# Fitting an antibody to a DUF2853 family protein

A tyrosine stands out from one helix of this site, with several glutamates and a lysine for neighbours. It belongs to the target, a DUF2853 family protein from Hyphomicrobiales, and the binder was an antibody Fv.

Target sequence: MSYPTYDLEKCLADIERFDSHPDRGAVERLTHYLLPTIQNHDAQFVATSEEQEVTYVEEKWAQDRLGASASAAHEAVAHVARQMKDTHNKSRITFYYLVAKKLGKLGAIPG

Starting design: VH: QVQLQESGPGLVKPSETLSLTCTVSGYSITSSAYWNWIRQPFGKGLEWMGYISSKGSTNFNPSLKNRVTISRDTSKNQFSLKLSSVTAADTAVYYCARQGKGKVLDYWGQGTTVTVSS VL: DIQMTQSPSSLSASVGDRVTITCRASQDIYDDLNWYQQKPGKAPKLLIYYARRLYSGVPSRFSGSGSGTDYTFTISSLQPEDIATYFCQQNRGFPYTFGGGTKLEIK

Here is the predicted structure of the unmutated complex.
């Protein structure tokens, strides 16, 4: 038993800082989707100053998984980065949730 | 044009520490990238050993337990691998690689062969 | 660890043939699947990432497909310079893991 489990209530609480009524089902699916990735401490966060992080979220998450156009993906990621500008450690779960919400794609979250 | 070059001793005695350096040119190791070590034993597949991030954080393959250390020297634009307590099973070609845009291993060094033999 | 099972281990084909190589992951990797070409004595080169995106400068005869646990790499018309070993690799979970490789030879 070496896999970390994420506390759903802690994830919801962090998201509530930015969305007063988080979609619990979407958050549950998102934690499942990200579980293998977030086992590593660095991978639990999105470094929005790092081009490789931003490109991965735009191309892999917003475009390929959620079906957004490249321009919509770029705009959504930039918007969420600004929305979270005062958060030093930007949770990958929260960042991905807010990008999906900005795109109107919470229902498309896999998991 | 990003180039990576491995250097270090090609022969290491059992129980000693394997030490390799990757020299990076055409790109700063403190820029947006992760710096990886991958090895390939002869006649076998590739094994990811670990990385050091642009911020200096490390992540290692658990199969290597606590034998692996990856570090960097930003003034020389280099990152390094140490693998302690080596055995013949550690004989391989060792590659350094950049994990760049999109989190893919987009630039690789040419590889250096390390033989563990008494 | 996420295990990558690659098949076949070797393949012989003629110039012009369609070549297909498969990788199976031990769990869903959500298209975090890359394909590399390694020529003898050389380092691997990235060909395809995110399961199907072609890396810059890679000829269009190379392609990737699949989803979930099952992924496929295709060369639409085999060329003499395609003699190499091909590897899949997942970067969904840690440690990153590679398939066992497919040696491709020309008849």
């Amino acid at each position: 038993m070496s896999y970390p489990t994420y506390d759903l209530e802690k994830c919801l609480a962090d998201i509530e800082r930015f969305d007063s009524h988080p979609d619990r089902g979407a958050v549950e699916r998102l934690t499942h989707y990200l579980l293998p990735t977030i086992q590593n401490h660095d991978a639990q966060f999105v470094a929005t100053s790092e081009e490789q992080e931003v490109t991965y979220v735009e191309e892999k998450w917003a475009q390929d998984r959620l079906g957004a156009s490249a321009s919509a993906a770029h705009e959504a990621v930039a918007h969420v980065a600004r929305q979270m500008k005062d958060t030093h450690n930007k949770s990958r779960i929260t960042f991905y949730y807010l990008v999906a919400k900005k795109l109107g794609k919470l229902g498309a979250i896999p998991g | 044009q990003v180039q990576l070059q491995e250097s270090g001793p090609g022969l290491v005695k059992p129980s000693e520490t394997l030490s390799l350096t990757c020299t990076v040119s055409g790109y700063s190791i403190t820029s947006s990238a992760y710096w990886n070590w991958i090895r390939q034993p002869f006649g076998k597949g590739l094994e990811w050993m670990g990385y050091i991030s642009s911020k200096g954080s490390t992540n290692f393959n658990p199969s290597l337990k606590n034998r692996v250390t990856i570090s960097r020297d930003t003034s020389k634009n280099q990152f390094s691998l140490k693998l302690s307590s080596v055995t013949a099973a550690d004989t391989a070609v060792y590659y350094c690689a950049r994990q760049g845009k999109g989190k893919v291993l987009d630039y690789w060094g040419q590889g250096t062969t390390v033989t563990v033999s008494s | 660890d996420i295990q990558m099972t690659q098949s076949p281990s070797s393949l012989s084909a003629s110039v012009g043939d369609r070549v297909t190589i498969t990788c199976r992951a031990s769990q869903d990797i959500y298209d975090d699947l890359n394909w590399y070409q390694q020529k003898p004595g050389k380092a691997p080169k990235l060909l395809i990432y995110y399961a199907r995106r072609l890396y810059s400068g890679v000829p269009s005869r190379f392609s990737g497909s699949g989803s979930g646990t099952d992924y496929t790499f295709t060369i639409s018309s085999l060329q003499p310079e395609d003699i190499a070993t091909y590897f899949c690799q997942q970067n969904r979970g840690f440690p990153y893991t590679f398939g066992g490789g497919t040696k491709l030879e020309i008849k």

All structures were predicted, and each effect on binding was computed from the modelled interface rather than measured. Numbering is sequential along each chain. Antibody residues are marked heavy or light, and unmarked residues, like that tyrosine, Tyr56, are the target's.

## Round 1

Heavy Lys101Arg/light Phe94Gly yielded a binder predicted to be about equivalent to the starting design, which was retained. In CDR-H3, arginine still lay against Thr55 but moved the salt bridge from Glu51 to Glu59, plausibly an even trade. Light Gly94 gave up the ring's packing against Asn40, although the paired change hides any separate cost.

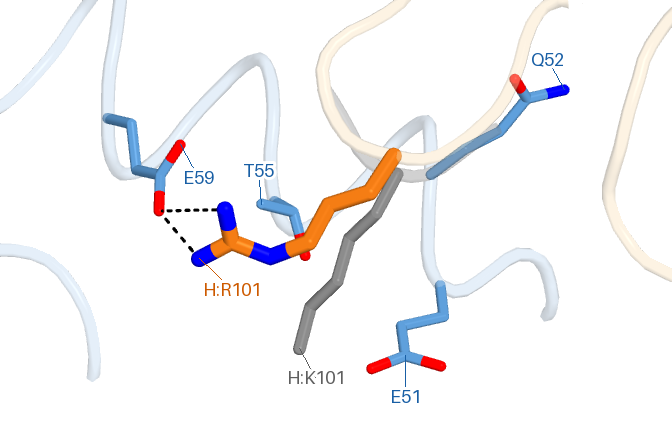
Heavy Lys101Arg is shown with the old side chain gray, the new one orange, and target Glu51, Gln52, Thr55 and Glu59 blue. In every panel, a dashed line is a polar contact in that particular model; the description keeps to bonds found in a majority of the models.

## Round 2

The predicted grip of the heavy Ser32Tyr/Lys103Met variant neither tightened nor loosened, and it was set aside. Heavy Tyr32 replaced serine's hydrogen bonds to Glu50 and the Glu51 backbone with one to Glu53. Heavy Met103 stayed against Tyr56 but lacked lysine's salt bridge to Glu53. Gains and losses may have cancelled.

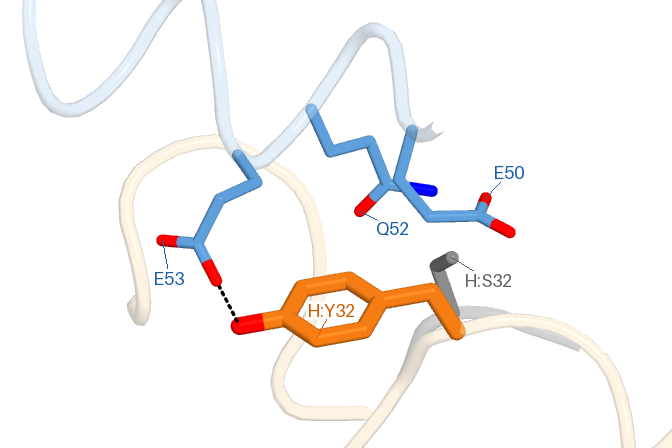
Heavy Ser32Tyr appears beside target Glu50, Gln52 and Glu53, with the old binder laid onto the new pose.

## Round 3

The heavy Gly102Ile/light Tyr30Val/light Tyr49Met variant seemed, in prediction, to bind far less strongly than the best design so far, and was dropped. It could not be placed reliably on the target, so its contacts are unknown. Light Tyr30 had rested against Tyr33 and Arg65, while heavy Gly102 and light Tyr49 had only grazed the surface. Lost aromatic packing or crowding by isoleucine could have contributed.

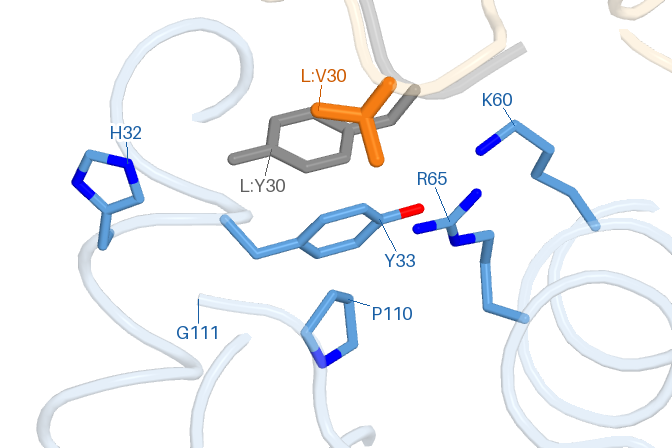
Light Tyr30Val is drawn near target Tyr33, Lys60, Arg65 and Pro110.

## Round 4

Relative to the best design so far, heavy Lys101Thr/Lys103Gln made a better predicted binder, and both mutations were carried forward. The lysines' salt bridges to Glu51 and Glu53 disappeared, leaving heavy Thr101 with only glancing contact and heavy Gln103 against Tyr56. However, heavy Lys103 had also sat near the target's Arg92. Relieving that repulsion may have outweighed the lost bridges, since a charge feels all its neighbours.

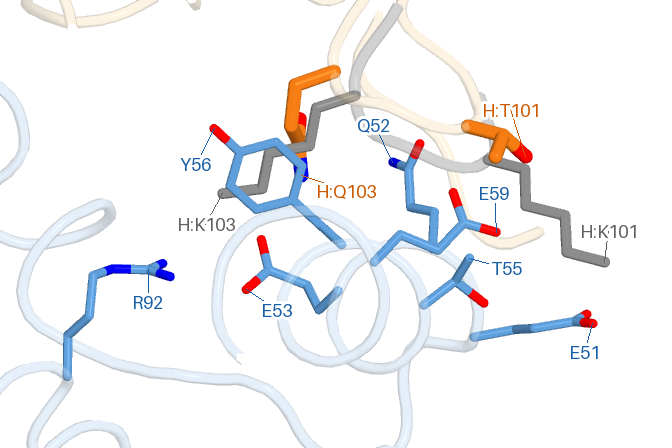
Heavy Lys101Thr/Lys103Gln is shown among target Glu51, Glu53, Thr55, Tyr56 and Arg92.

## Round 5

Compared with the best design so far, the binder carrying heavy Thr58Ser/light Asp31Ser/light Tyr50Leu showed a large loss of predicted affinity and was discarded. No dependable pose emerged. Light Asp31 had formed a salt bridge with Arg65, despite lying near Asp64, and light Tyr50 had leaned on Lys60. Heavy Thr58 had scarcely reached Asp42, making the light mutations likelier, but unproven, causes.

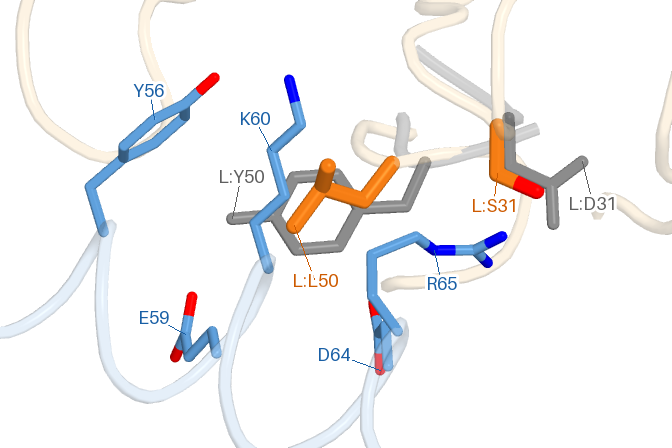
Light Asp31Ser/Tyr50Leu appears with target Glu59, Lys60, Asp64 and Arg65.

## Round 6

Heavy Thr101Asn yielded a tighter binder in the prediction and was kept. Threonine had brushed Gln52, Thr55 and Glu59, and asparagine brushed only Gln52, so direct contacts do not explain the gain. Light Asp32 recovered a hydrogen bond to Tyr56, suggesting an indirect effect.

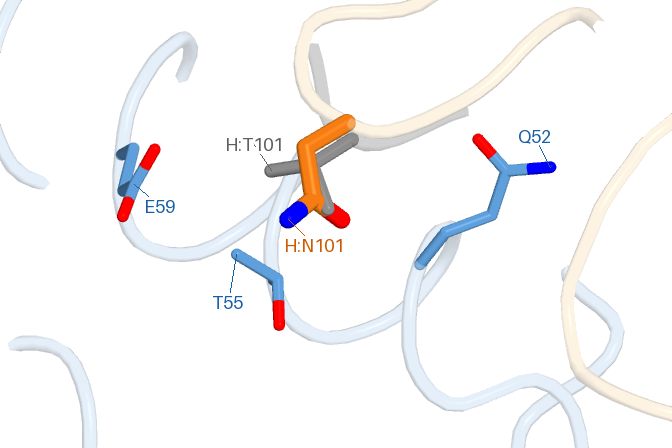
Heavy Thr101Asn is drawn beside target Gln52, Thr55 and Glu59.

## Round 7

The modelled grip of the heavy Tyr34Phe variant loosened sharply, and the mutation was not adopted. This CDR-H1 ring still met Gln52, but without its hydroxyl it could not hydrogen-bond to Glu53. Heavy Tyr51 also lost its bond to Asp42. The hydroxyl apparently mattered in this arrangement of the interface.

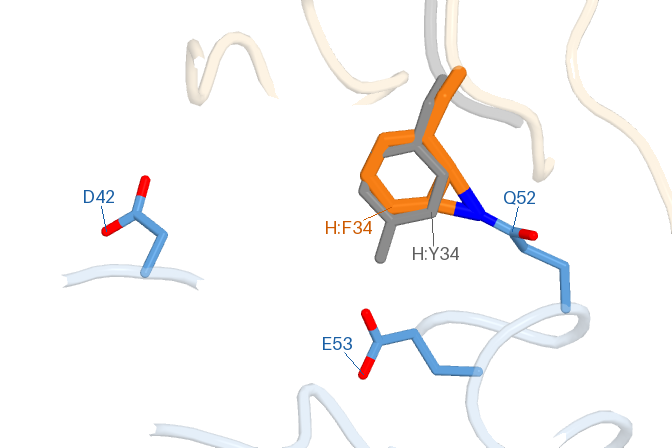
Heavy Tyr34Phe is shown with target Asp42, Gln52 and Glu53.

## Round 8

The heavy Tyr34Phe/Ser53Gly variant was predicted to bind far less strongly than the best design so far, which stayed in place. The antibody shifted, taking heavy Phe34 away from Gln52 and Glu53 and onto Asp42 and Ala43. Heavy Gly53 skimmed Asp42, whereas serine had made no steady contact. Losing the bond to Glu53, along with heavy Ser54's bond to Glu50, may have cost more than new contacts repaid.

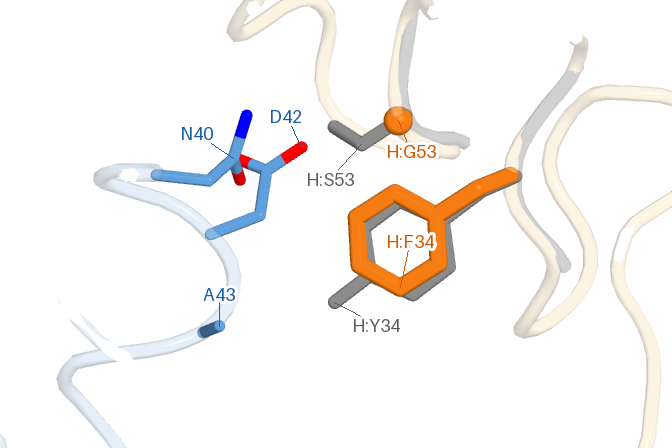
Heavy Tyr34Phe/Ser53Gly appears near target Asn40, Asp42 and Ala43, with the old binder superimposed on the new pose.

## Round 9

Relative to the best design so far, heavy Ser54Leu/light Asp32Pro made a much poorer predicted binder and was rejected. Its pose was too uncertain to interpret. Heavy Ser54 had hydrogen-bonded to Glu50, while light Asp32 had bonded to Tyr56 and paired with the charge of Lys60. Neither new side chain can make those interactions, and proline might also have distorted CDR-L1.

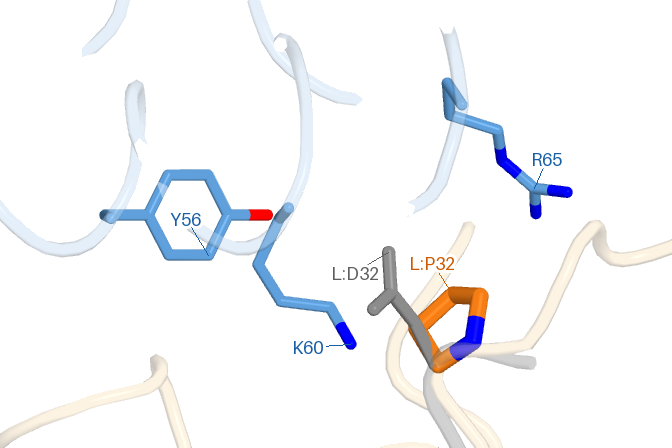
Light Asp32Pro is drawn with target Tyr56, Lys60 and Arg65.

## Round 10

Compared with the best design so far, the binder carrying light Phe94Trp lost computed affinity, so phenylalanine stayed. That CDR-L3 residue had nestled against Thr37 and Ala43, with a backbone-to-backbone hydrogen bond to Pro36. Tryptophan instead bonded to the Thr37 backbone and lay against Asn40. The larger ring probably fitted the original niche less well.

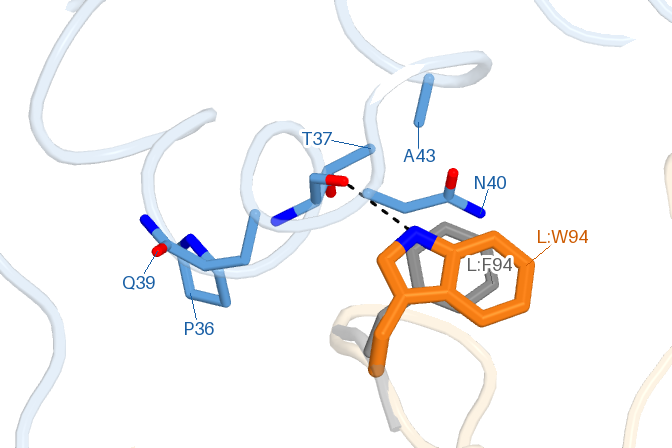
Light Phe94Trp is shown among target Pro36, Thr37, Asn40 and Ala43.

## Round 11

Light Arg92Leu yielded a binder predicted to be tighter, and it was carried forward. Leucine gave up arginine's hydrogen bonds to Tyr33 but packed against both Tyr33 and Pro36, keeping the backbone bond to Thr37. An aromatic ring and a proline offer a nonpolar surface, which plausibly suited leucine better than a charged side chain.

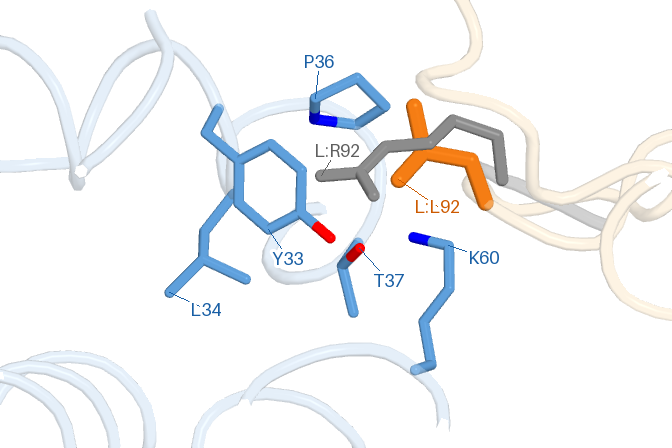
Light Arg92Leu appears beside target Tyr33, Pro36 and Thr37.

## Round 12

The predicted grip of the heavy Tyr34Thr/light Gly93Asn variant loosened greatly, and neither mutation was kept. Heavy Thr34 hardly reached Gln52, losing tyrosine's packing there and both its packing and hydrogen bond at Glu53. Light Asn93, like glycine, made only marginal contact, and heavy Asn59 let go of Asn40. The missing ring is a likely cause, though it was not tested alone.

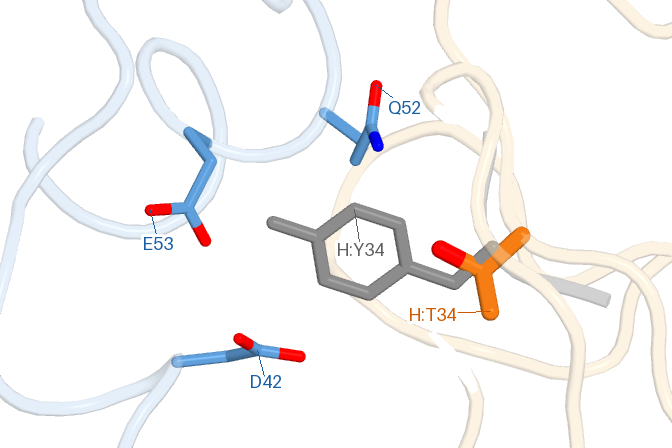
Heavy Tyr34Thr is drawn near target Asp42, Gln52 and Glu53.

## Round 13

The heavy Tyr34Phe/Ser53Gly/Gly102Asn variant seemed, as modelled, to bind more strongly than the best design so far, and replaced it. The pose shifted. Heavy Phe34 lost the hydrogen bond to Glu53 but stayed against Gln52 and Glu53, and heavy Gly53 just reached Glu50. The backbone bond at heavy position 102 moved from Thr55 to Glu59, while heavy Ser32 gained bonds to Gln52.

The new seating may have made the hydroxyl dispensable. This variant differed from that of round 8 by both heavy Asn102 and light Leu92, so neither alone can be credited with the reversal.

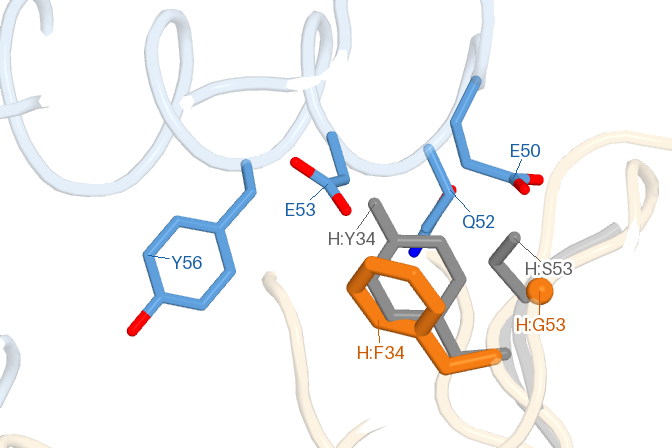
Heavy Tyr34Phe/Ser53Gly is shown with target Glu50, Gln52, Glu53 and Tyr56, the old binder overlaid on the new pose.

## Round 14

Relative to the best design so far, light Tyr30Phe made a poorer predicted binder and was dropped. The ring still contacted Tyr33, Arg65 and Pro110, and added Gly111, but a backbone hydrogen bond with Arg65 vanished. Heavy-chain contacts changed too, so the hydroxyl may have helped position the whole antibody.

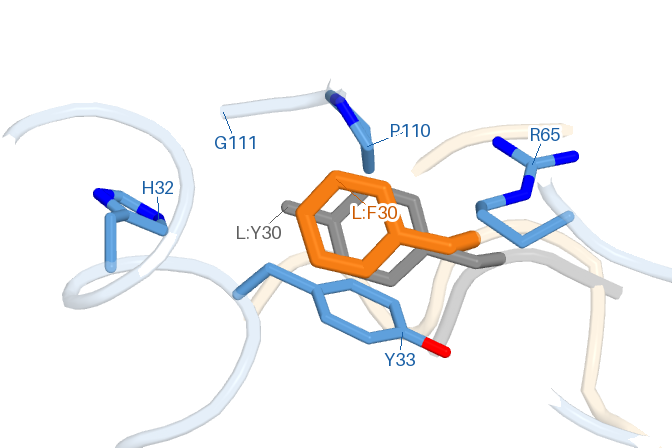
Light Tyr30Phe appears among target Tyr33, Arg65, Pro110 and Gly111.

## Round 15

Compared with the best design so far, the binder carrying heavy Gln103Thr showed a large loss of predicted affinity, so glutamine stayed. Threonine preserved the packing against Tyr56 and Lys60 but not the hydrogen bonds to Gln52 and Glu59. It was probably too short to span those partners.

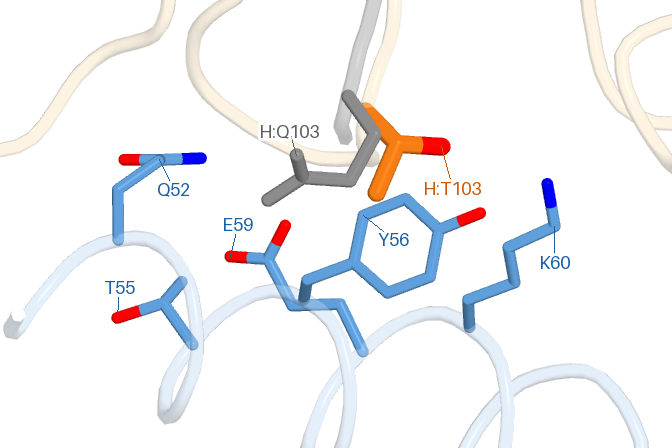
Heavy Gln103Thr is drawn with target Gln52, Tyr56, Glu59 and Lys60.

## The resulting design

The best design overall came from round 13 and was predicted, with a confidently modelled interface, to bind far better than the start. It carried heavy Tyr34Phe/Ser53Gly/Lys101Asn/Gly102Asn/Lys103Gln and light Arg92Leu.

Final sequence: VH: QVQLQESGPGLVKPSETLSLTCTVSGYSITSSAFWNWIRQPFGKGLEWMGYIGSKGSTNFNPSLKNRVTISRDTSKNQFSLKLSSVTAADTAVYYCARQGNNQVLDYWGQGTTVTVSS VL: DIQMTQSPSSLSASVGDRVTITCRASQDIYDDLNWYQQKPGKAPKLLIYYARRLYSGVPSRFSGSGSGTDYTFTISSLQPEDIATYFCQQNLGFPYTFGGGTKLEIK

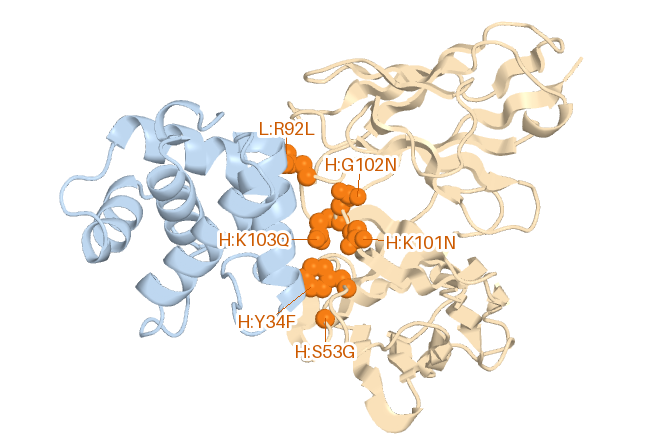
The final complex shows the target in pale blue and the binder in pale orange, with side chains that differ from the start as orange spheres.

## What this target wants

Along the target's acidic helix, the predictions favored neutral, polar CDR-H3 side chains over the original lysines: asparagine at heavy 101, and glutamine at heavy 103 to reach Gln52 and Glu59. The favored designs kept an aromatic ring at heavy 34, against Gln52. Nearby, heavy residues 54 to 57 finally held Glu50, largely through backbone hydrogen bonds.

On the light chain, the predictions favored leucine at 92 against target Tyr33 and Pro36, tyrosine over phenylalanine at 30, and phenylalanine over tryptophan at 94. Light Asp32 and light Arg53 supplied opposite charges for Lys60 and Asp64.

The predictions argued against shortening heavy Gln103, and against combinations that removed interface rings or the light-chain aspartates at 31 and 32. Removing the hydroxyl of heavy Tyr34 was costly alone and favored only alongside other mutations in a shifted pose, so that choice should be judged together with the rest of the design.